# Design review: an antibody Fv against UPF0386 protein Q644_13560

An arginine on a strand of the bacterial UPF0386 protein Q644_13560 marked this site, where it met acidic and aromatic side chains of the starting antibody.

Target sequence: MVHHPRRLMLVMVSIQALTTMNISRMEQRVLHVLAQGGYIRHLREDGRICDIECYTREGYLLSDCTMAIFQQLRRKRLIESRMGSPYRISLKGRENVRAQANNR

Starting Fv: VH: QVQLVQSGAEVKKPGSSVKVSCKASGYTFTDYDISWVRQAPGQGLEYLGIIFVEEGITNYNEKFKGRVTITADKSTSTAYMELSSLRSEDTAVYYCARHFYRVSISSPDKDVWGQGTMVTVSS VL: DVVMTQSPLSLPVTLGQPASISCRSSQSLLFSNGNSRLYWFQQRPGQSPRRLIYKGSIQDSGVPDRFSGSGSGTDFTLKISRVEAEDVGVYYCMQARKLPRTFGQGTKLEIK

Folding the sequences together gives this model.
């Protein structure tokens, strides 16, 4: 059993899963806001997103949603936008929020 | 030339509704938000609400308890504000204003205000 | 809602002298990028309001250099270094930290 393709693949998948599912405390806080009906407006300049504003459902502009946090959430596909609309939580994002809420 | 031109003055009875129009010209209407602000005679400015024209999202000052409705017609570049169940204290000048205020813009575009629409509510 | 409180409400000033208007918010207007979500507006008699200052301290284009904004968080000041006759009017602060946006009561500047 020293070299077995299935065992190596399982180890690689496990390591990859650990590194790709790391969601910071701030990212979780933003996801919770979005799951409750919040949204992230974005401003584009020359096709590139240069600014964002995250609003709670109640209209509070959320400071914790920085450009860095937004970009991480988008890279991880936890948020999505359709046809230029504000970013909202994706199905994958909802599953991650639910898992964290159950642990608390 | 960037302009917001509002509909004319109105005299209304208590309990009725008023709908004020705000026609935009000289810019891409969907690039900016439209706010509505009023000013009773001799009083300060009071915010009614905003429409995010591109997204179609609205937010209202809760003081008006569902009496205010803000809409936009992209095809005519016109925003509207409707206030229902009018009271004498709703007598005011109503302004529309174009804002571009985002967190990262170091030099936002100049804000533009409509000329104001006087709404008088009297029995 | 965020409550905005201005002082003084009436400000008589001698031509050529400085003027100072205070604005306080019931909660912090500071955003994580270091900017405060605070505007200053001028309304001359019989005119629509005009924005003077955004982000608490940055002059709009075309605003005379004698107007300056300062402060952060909850306490803000609009200063006019040398008041001119054209500065007569009412000055308002407004917050954009939370919807609905809210104004201060206004400060009426008069030449005495």
């Amino acid at each position: 059993m020293v070299h077995h393709p299935r065992r190596l693949m399982l180890v690689m998948v496990s390591i990859q899963a650990l590194t790709t599912m790391n969601i910071s405390r701030m990212e979780q806080r933003v996801l919770h806001v979005l799951a409750q009906g919040g949204y992230i407006r974005h401003l584009r300049e020359d096709g590139r997103i240069c600014d964002i504003e995250c609003y709670t459902r109640e209209g509070y502009l959320l400071s914790d949603c920085t450009m860095a946090i937004f970009q991480q959430l988008r890279r991880k596909r936890l948020i999505e936008s359709r046809m230029g609309s504000p970013y909202r939580i994706s199905l994958k994002g909802r599953e991650n929020v639910r898992a964290q809420a159950n642990n608390r | 030339q960037v302009q917001l031109v509002q509909s004319g003055a109105e005299v209304k009875k208590p309990g009725s509704s008023v709908k004020v129009s705000c026609k935009a010209s000289g810019y891409t209407f969907t690039d900016y938000d439209i706010s509505w602000v009023r000013q009773a005679p001799g009083q300060g400015l009071e915010y009614l609400g905003i429409i995010f024209v591109e997204e179609g999202i609205t937010n209202y000052n809760e003081k008006f308890k569902g009496r205010v409705t803000i809409t936009a017609d992209k095809s005519t570049s016109t925003a509207y504000m409707e206030l229902s169940s009018l009271r004498s204290e709703d007598t005011a000048v109503y302004y529309c204003a174009r804002h571009f205020y985002r967190v990262s813009i170091s030099s936002p575009d100049k804000d533009v205000w409509g000329q104001g629409t006087m709404v008088t509510v009297s029995s | 809602d965020v409550v905005m409180t201005q002082s003084p409400l009436s400000l008589p000033v001698t031509l050529g002298q400085p003027a100072s208007i205070s604005c306080r918010s019931s909660q912090s207007l500071l955003f994580s990028n270091g900017n405060s979500r605070l505007y200053w507006f001028q309304q001359r008699p019989g005119q629509s309001p005009r924005r003077l200052i955004y982000k608490g301290s940055i002059q709009d284009s075309g605003v005379p250099d004698r107007f300056s904004g300062s402060g952060s968080g909850t306490d803000f000041t609009l200063k006019i270094s040398r008041v001119e006759a054209e500065d007569v009017g009412v000055y308002y602060c407004m917050q954009a930290r939370k919807l609905p946006r809210t104004f201060g009561q206004g400060t009426k500047l008069e030449i005495k």

Every structure and effect on binding described here was computed, not measured. H: and L: mark the antibody's heavy and light chains, and target residues carry no prefix. Numbering is sequential along each chain.

## 1. L:L99→I

L:L99, in CDR-L3, lay against Y55 and G59 and shared a backbone hydrogen bond with G59. The prediction was that isoleucine greatly weakened binding, so the starting design remained the running best. No reliable pose emerged, but branching closer to the backbone may have spoiled the fit against G59.

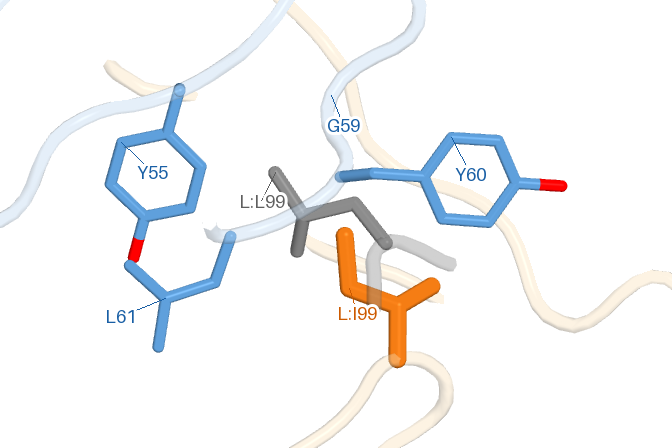
L:L99→I is shown near Y55 and G59, with the old side chain gray, the new one orange and target residues blue. Dashes in these pictures mark polar contacts in a single prediction; only those that persist from model to model count as bonds in the text.

## 2. L:F31→S

The ring of L:F31, in CDR-L1, rested on L61 and S63. With serine, predicted binding was far lower, and the replacement was dropped. The complex could not be placed with confidence. A small polar side chain probably could not cover the hydrophobic L61.

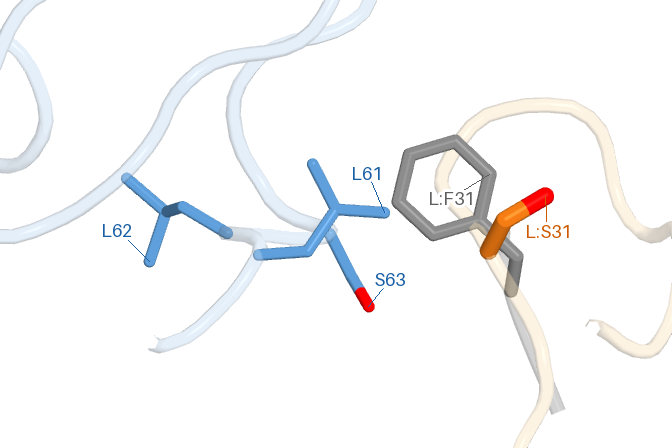
L:F31→S is overlaid on the earlier pose beside L61, L62 and S63.

## 3. H:E55→N

H:E55, in CDR-H2, formed a salt bridge with R41 and touched P86. The predicted call for asparagine was reduced binding, and the running best stood. The pose was uncertain. Asparagine may have given up the salt bridge without offering enough contact in return.

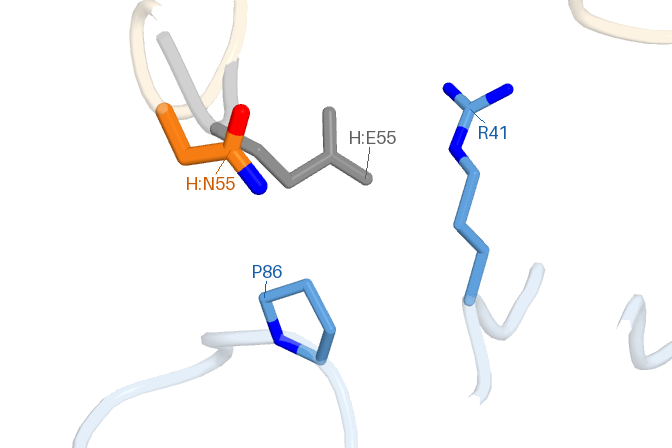
H:E55→N is overlaid on the earlier pose beside R41 and P86.

## 4. H:Y101→L + H:V103→I

In CDR-H3, H:Y101 had no consistent target contact, while the backbone of H:V103 hydrogen-bonded to D51. The pair was predicted to strengthen binding, and this candidate became the running best.

H:L101 grazed E53, and H:I103 leaned on L43 in place of the D51 bond. Extra hydrophobic contact may have helped, but neither replacement was tested alone.

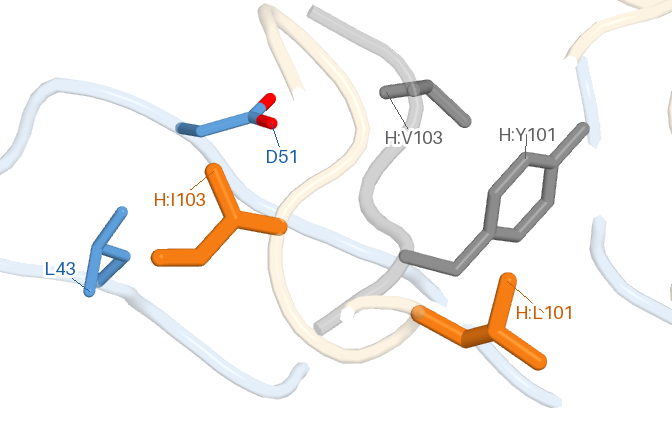
H:Y101→L + H:V103→I is shown near L43 and D51, with the old binder laid onto the new pose.

## 5. L:K98→F

L:K98, in CDR-L3, lay against Y60. With phenylalanine, computed binding was far below the running best, so lysine stayed. No dependable pose was found. A rigid ring may have fitted poorly where lysine's flexible chain could follow the surface of Y60.

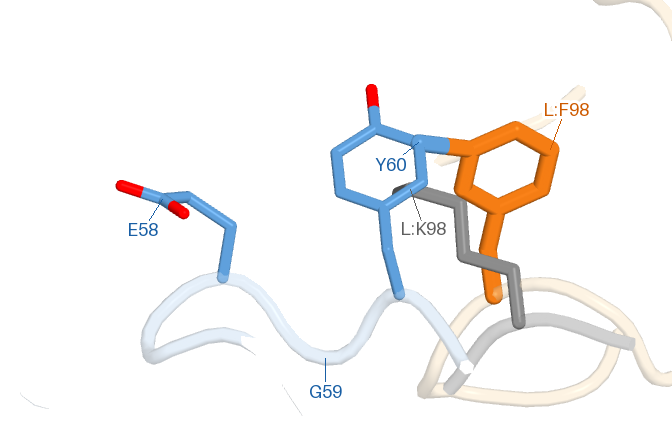
L:K98→F is shown beside E58, G59 and Y60.

## 6. H:E55→H

In the running best, H:E55 still paired with R41 and rested against it and P86. The predicted call for histidine was enhanced binding, and it was carried forward.

H:H55 contacted R41, H42, S85 and P86, and hydrogen-bonded to the backbone and side chain of H42. Elsewhere, H:E54 gained a salt bridge with R44, H:I57 regained P86, and H:I103 made the backbone bond to D51. H:R102 no longer sat near the like charge of R41. The ring's breadth and hydrogen bonding probably repaid the lost salt bridge as asparagine could not.

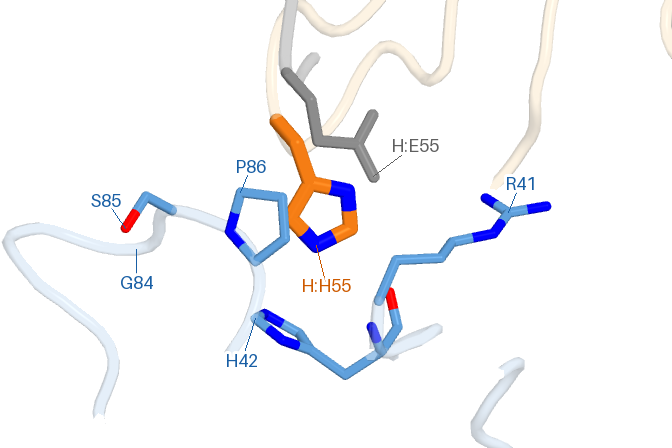
H:E55→H is shown among R41, H42, S85 and P86.

## 7. H:I103→V + L:R97→G + L:K98→E

H:I103 bonded to D51 through its backbone and touched L61. L:R97 hydrogen-bonded to Y60, S63 and the backbone of L61, and both it and L:K98 rested on Y60. The combination was expected to weaken binding greatly and was set aside.

It yielded no trustworthy pose. Glycine removed a well-connected side chain, and glutamate may have been repelled by E58, but the individual effects could not be separated.

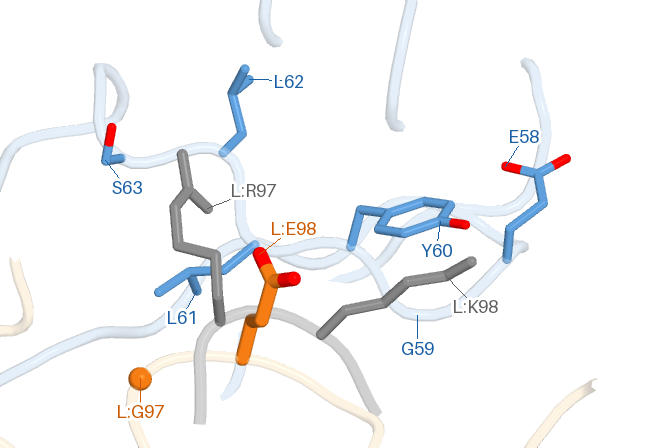
L:R97→G + L:K98→E is shown along the target loop from E58 to S63.

## 8. L:K98→N

This candidate replaced only the lysine lying on Y60. Modelled binding was far lower, and the running best was kept.

L:N98 hydrogen-bonded to the backbone of L61, but the pose shifted. H:E54 lost its salt bridge with R44, H:H55 lost R41, and L:F31 lost L62. Lysine's fit against Y60 seemed to help position both chains, a role the new bond did not fill.

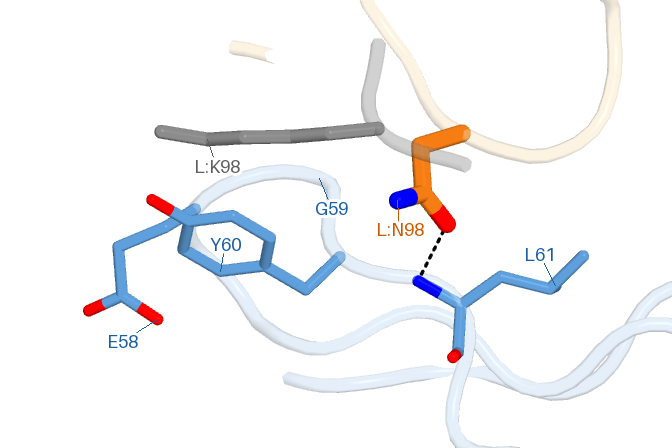
L:K98→N is shown beside E58, G59, Y60 and L61.

## 9. H:D31→Q + H:R102→I + L:L99→H

H:D31, in CDR-H1, skimmed the stretch from L43 to D46. H:R102, in CDR-H3, contacted L43 and D51, and L:L99 sat against Y55 and G59. The predicted call was sharply reduced binding, so none of the replacements was kept.

The pose was unresolved. Losing either the arginine's reach or the leucine's fit could have been responsible.

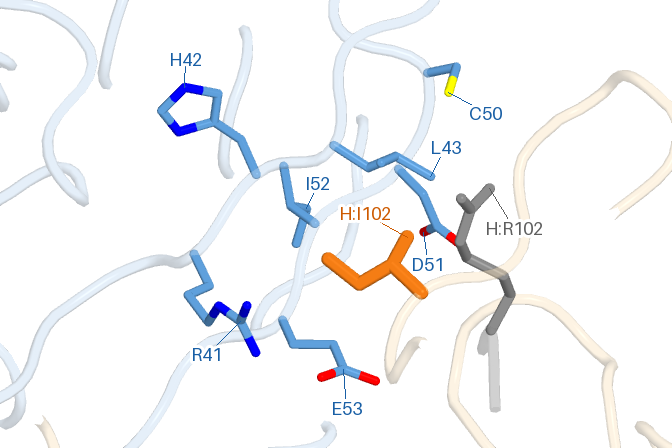
H:R102→I is shown near R41, L43, C50 and D51.

## 10. H:R102→M

Here the arginine touching L43 and D51 was replaced alone. Methionine was predicted to weaken binding greatly, and arginine stayed. No convincing pose formed. Since methionine is also long and flexible, the result suggested that arginine's charged, hydrogen-bonding tip mattered near the acidic D51.

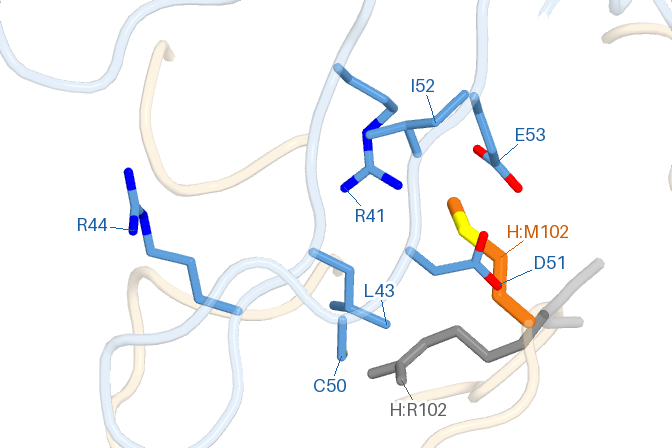
H:R102→M is shown near L43, R44, D51 and E53.

## 11. H:D109→N

H:D109, in CDR-H3, made no lasting contact with the target. With asparagine, computed binding was higher, giving a new running best.

H:N109 only brushed E45, while H:D31 gained a hydrogen bond to the backbone of D46 and H:E54 gained one to H42. Removing a negative charge may have eased the approach to the acidic E45 and D46.

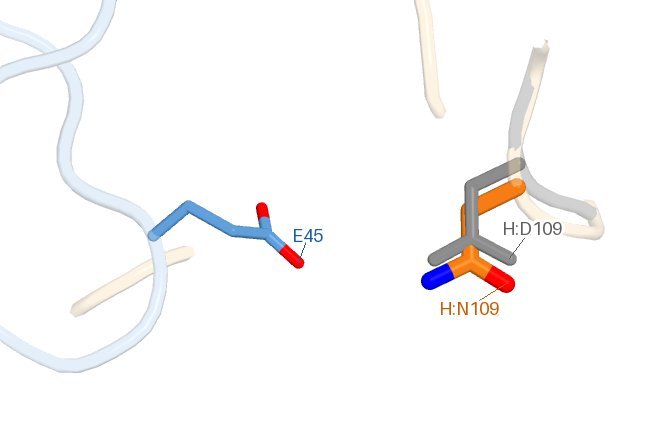
H:D109→N is shown beside E45.

## 12. H:I103→H + H:S104→D + L:F31→T

H:I103 contacted D51 and L61, H:S104 hydrogen-bonded to D51 and the backbone of C50, and L:F31 covered L61, L62 and S63. The predicted call was much reduced binding, and the candidate was discarded.

Its placement was unreliable. Aspartate beside D51 could have caused repulsion, and threonine lacked the ring that covered L61, though no single cause was isolated.

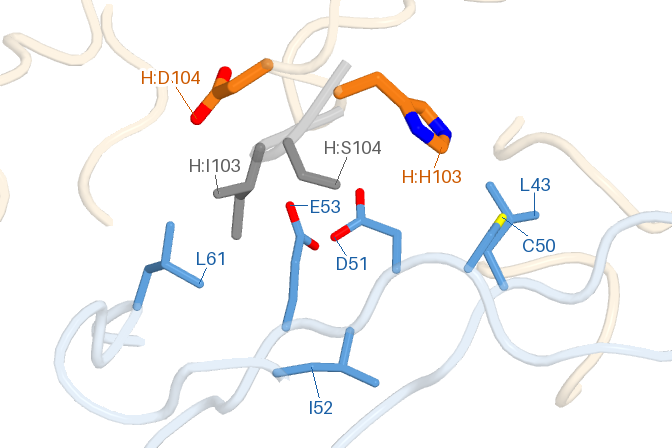
H:I103→H + H:S104→D is shown near L43, C50, D51 and L61.

## 13. H:I103→G

The side chain of H:I103 touched L61 while its backbone bonded to D51. Glycine was expected to weaken binding, so isoleucine was retained.

H:G103 held no stable contact. H:R102 gained contact with D51, but H:S104 lost its backbone bond to that residue, and L:S32 and L:R97 lost hydrogen bonds to S63. A more flexible CDR-H3 probably loosened the neighbouring light-chain contacts too.

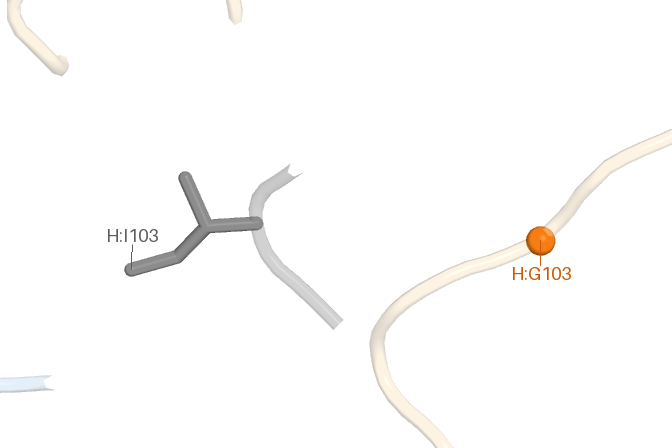
H:I103→G is shown with the old binder laid onto the new pose.

## 14. L:F31→Y

This replacement added a hydroxyl to the ring lying over L61, L62 and S63. Predicted binding was far lower, and phenylalanine stayed.

L:Y31 still touched L61 and S63 but not L62, and L:S32 and L:R97 lost hydrogen bonds to S63. H:R102 traded L43 for C50. The hydroxyl may have crowded this loop enough to disturb its bonding.

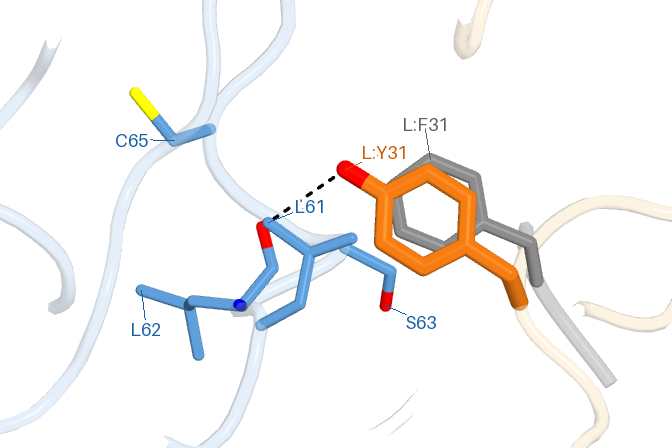
L:F31→Y is shown beside L61, L62, S63 and C65.

## 15. H:G56→N + H:I57→H + L:N35→D

H:I57, in CDR-H2, rested on Y39 and P86, whereas H:G56 and the CDR-L1 residue L:N35 had no persistent target contacts. The predicted call was enhanced binding, and all three replacements were kept.

H:H57 preserved the packing and added a hydrogen bond to Y39. H:N56 and L:D35 still made no regular contact, and L:R37 lost its contact with L61. The new bond was a plausible contributor, but the gain belonged to the combination.

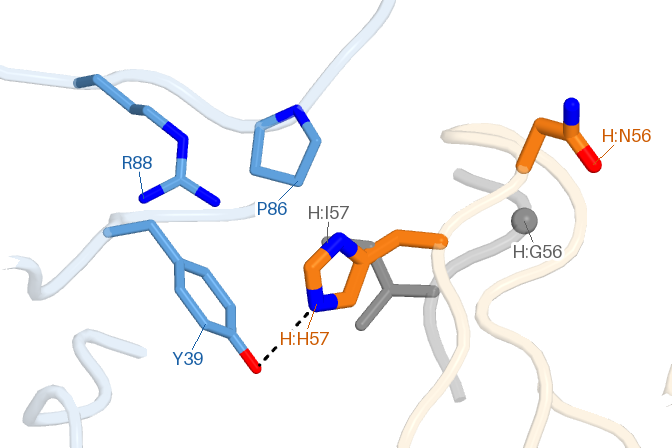
H:G56→N + H:I57→H is shown near Y39, P86 and R88.

## The final design and what the target favored

Candidate 15 was the overall best, with predicted binding far better than the start and a confidently modelled interface. It carried H:E55→H + H:G56→N + H:I57→H + H:Y101→L + H:V103→I + H:D109→N + L:N35→D.

Final Fv: VH: QVQLVQSGAEVKKPGSSVKVSCKASGYTFTDYDISWVRQAPGQGLEYLGIIFVEHNHTNYNEKFKGRVTITADKSTSTAYMELSSLRSEDTAVYYCARHFLRISISSPNKDVWGQGTMVTVSS VL: DVVMTQSPLSLPVTLGQPASISCRSSQSLLFSNGDSRLYWFQQRPGQSPRRLIYKGSIQDSGVPDRFSGSGSGTDFTLKISRVEAEDVGVYYCMQARKLPRTFGQGTKLEIK

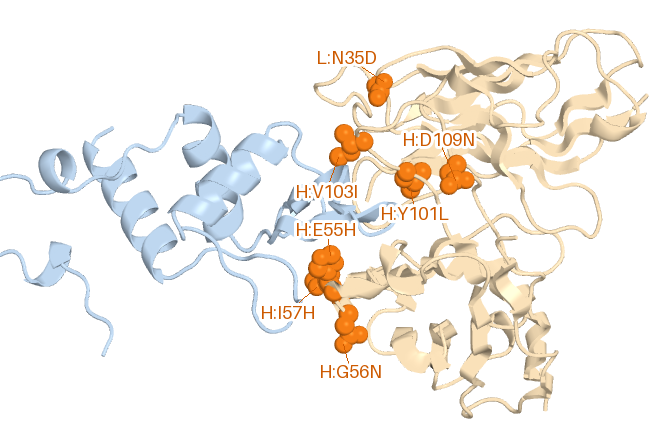
The final complex is shown with the target pale blue, the binder pale orange and side chains that differ from the start as orange spheres.

Around R41, the predictions favored a ring able to hydrogen-bond: H:H55 reached H42, and H:H57, introduced only in combination, bonded to Y39. H:D33 paired with R41, H:E54 paired with R44, and H:F52 lay against Y39, R41 and Y55, though these antibody positions were never varied.

Near the acidic E45 and D51, they favored arginine at H:102, which finally formed a salt bridge with E45, and a neutral amide at H:109. The best design also held D51 through the backbone of the hydrophobic H:I103 and through the small, polar H:S104.

Along G59 to S63, they favored the original light-chain contacts: an unsubstituted ring at L:F31, long basic side chains at L:R97 and L:K98, and leucine at L:99. L:R97, like H:S104, was changed only in combination, so its case rested mainly on contacts.

The predictions argued against asparagine at H:55, nonpolar replacements at H:102 and glycine at H:103. They also disfavored every change tried at L:31, L:98 and L:99, even one as small as an added hydroxyl or a shifted methyl group.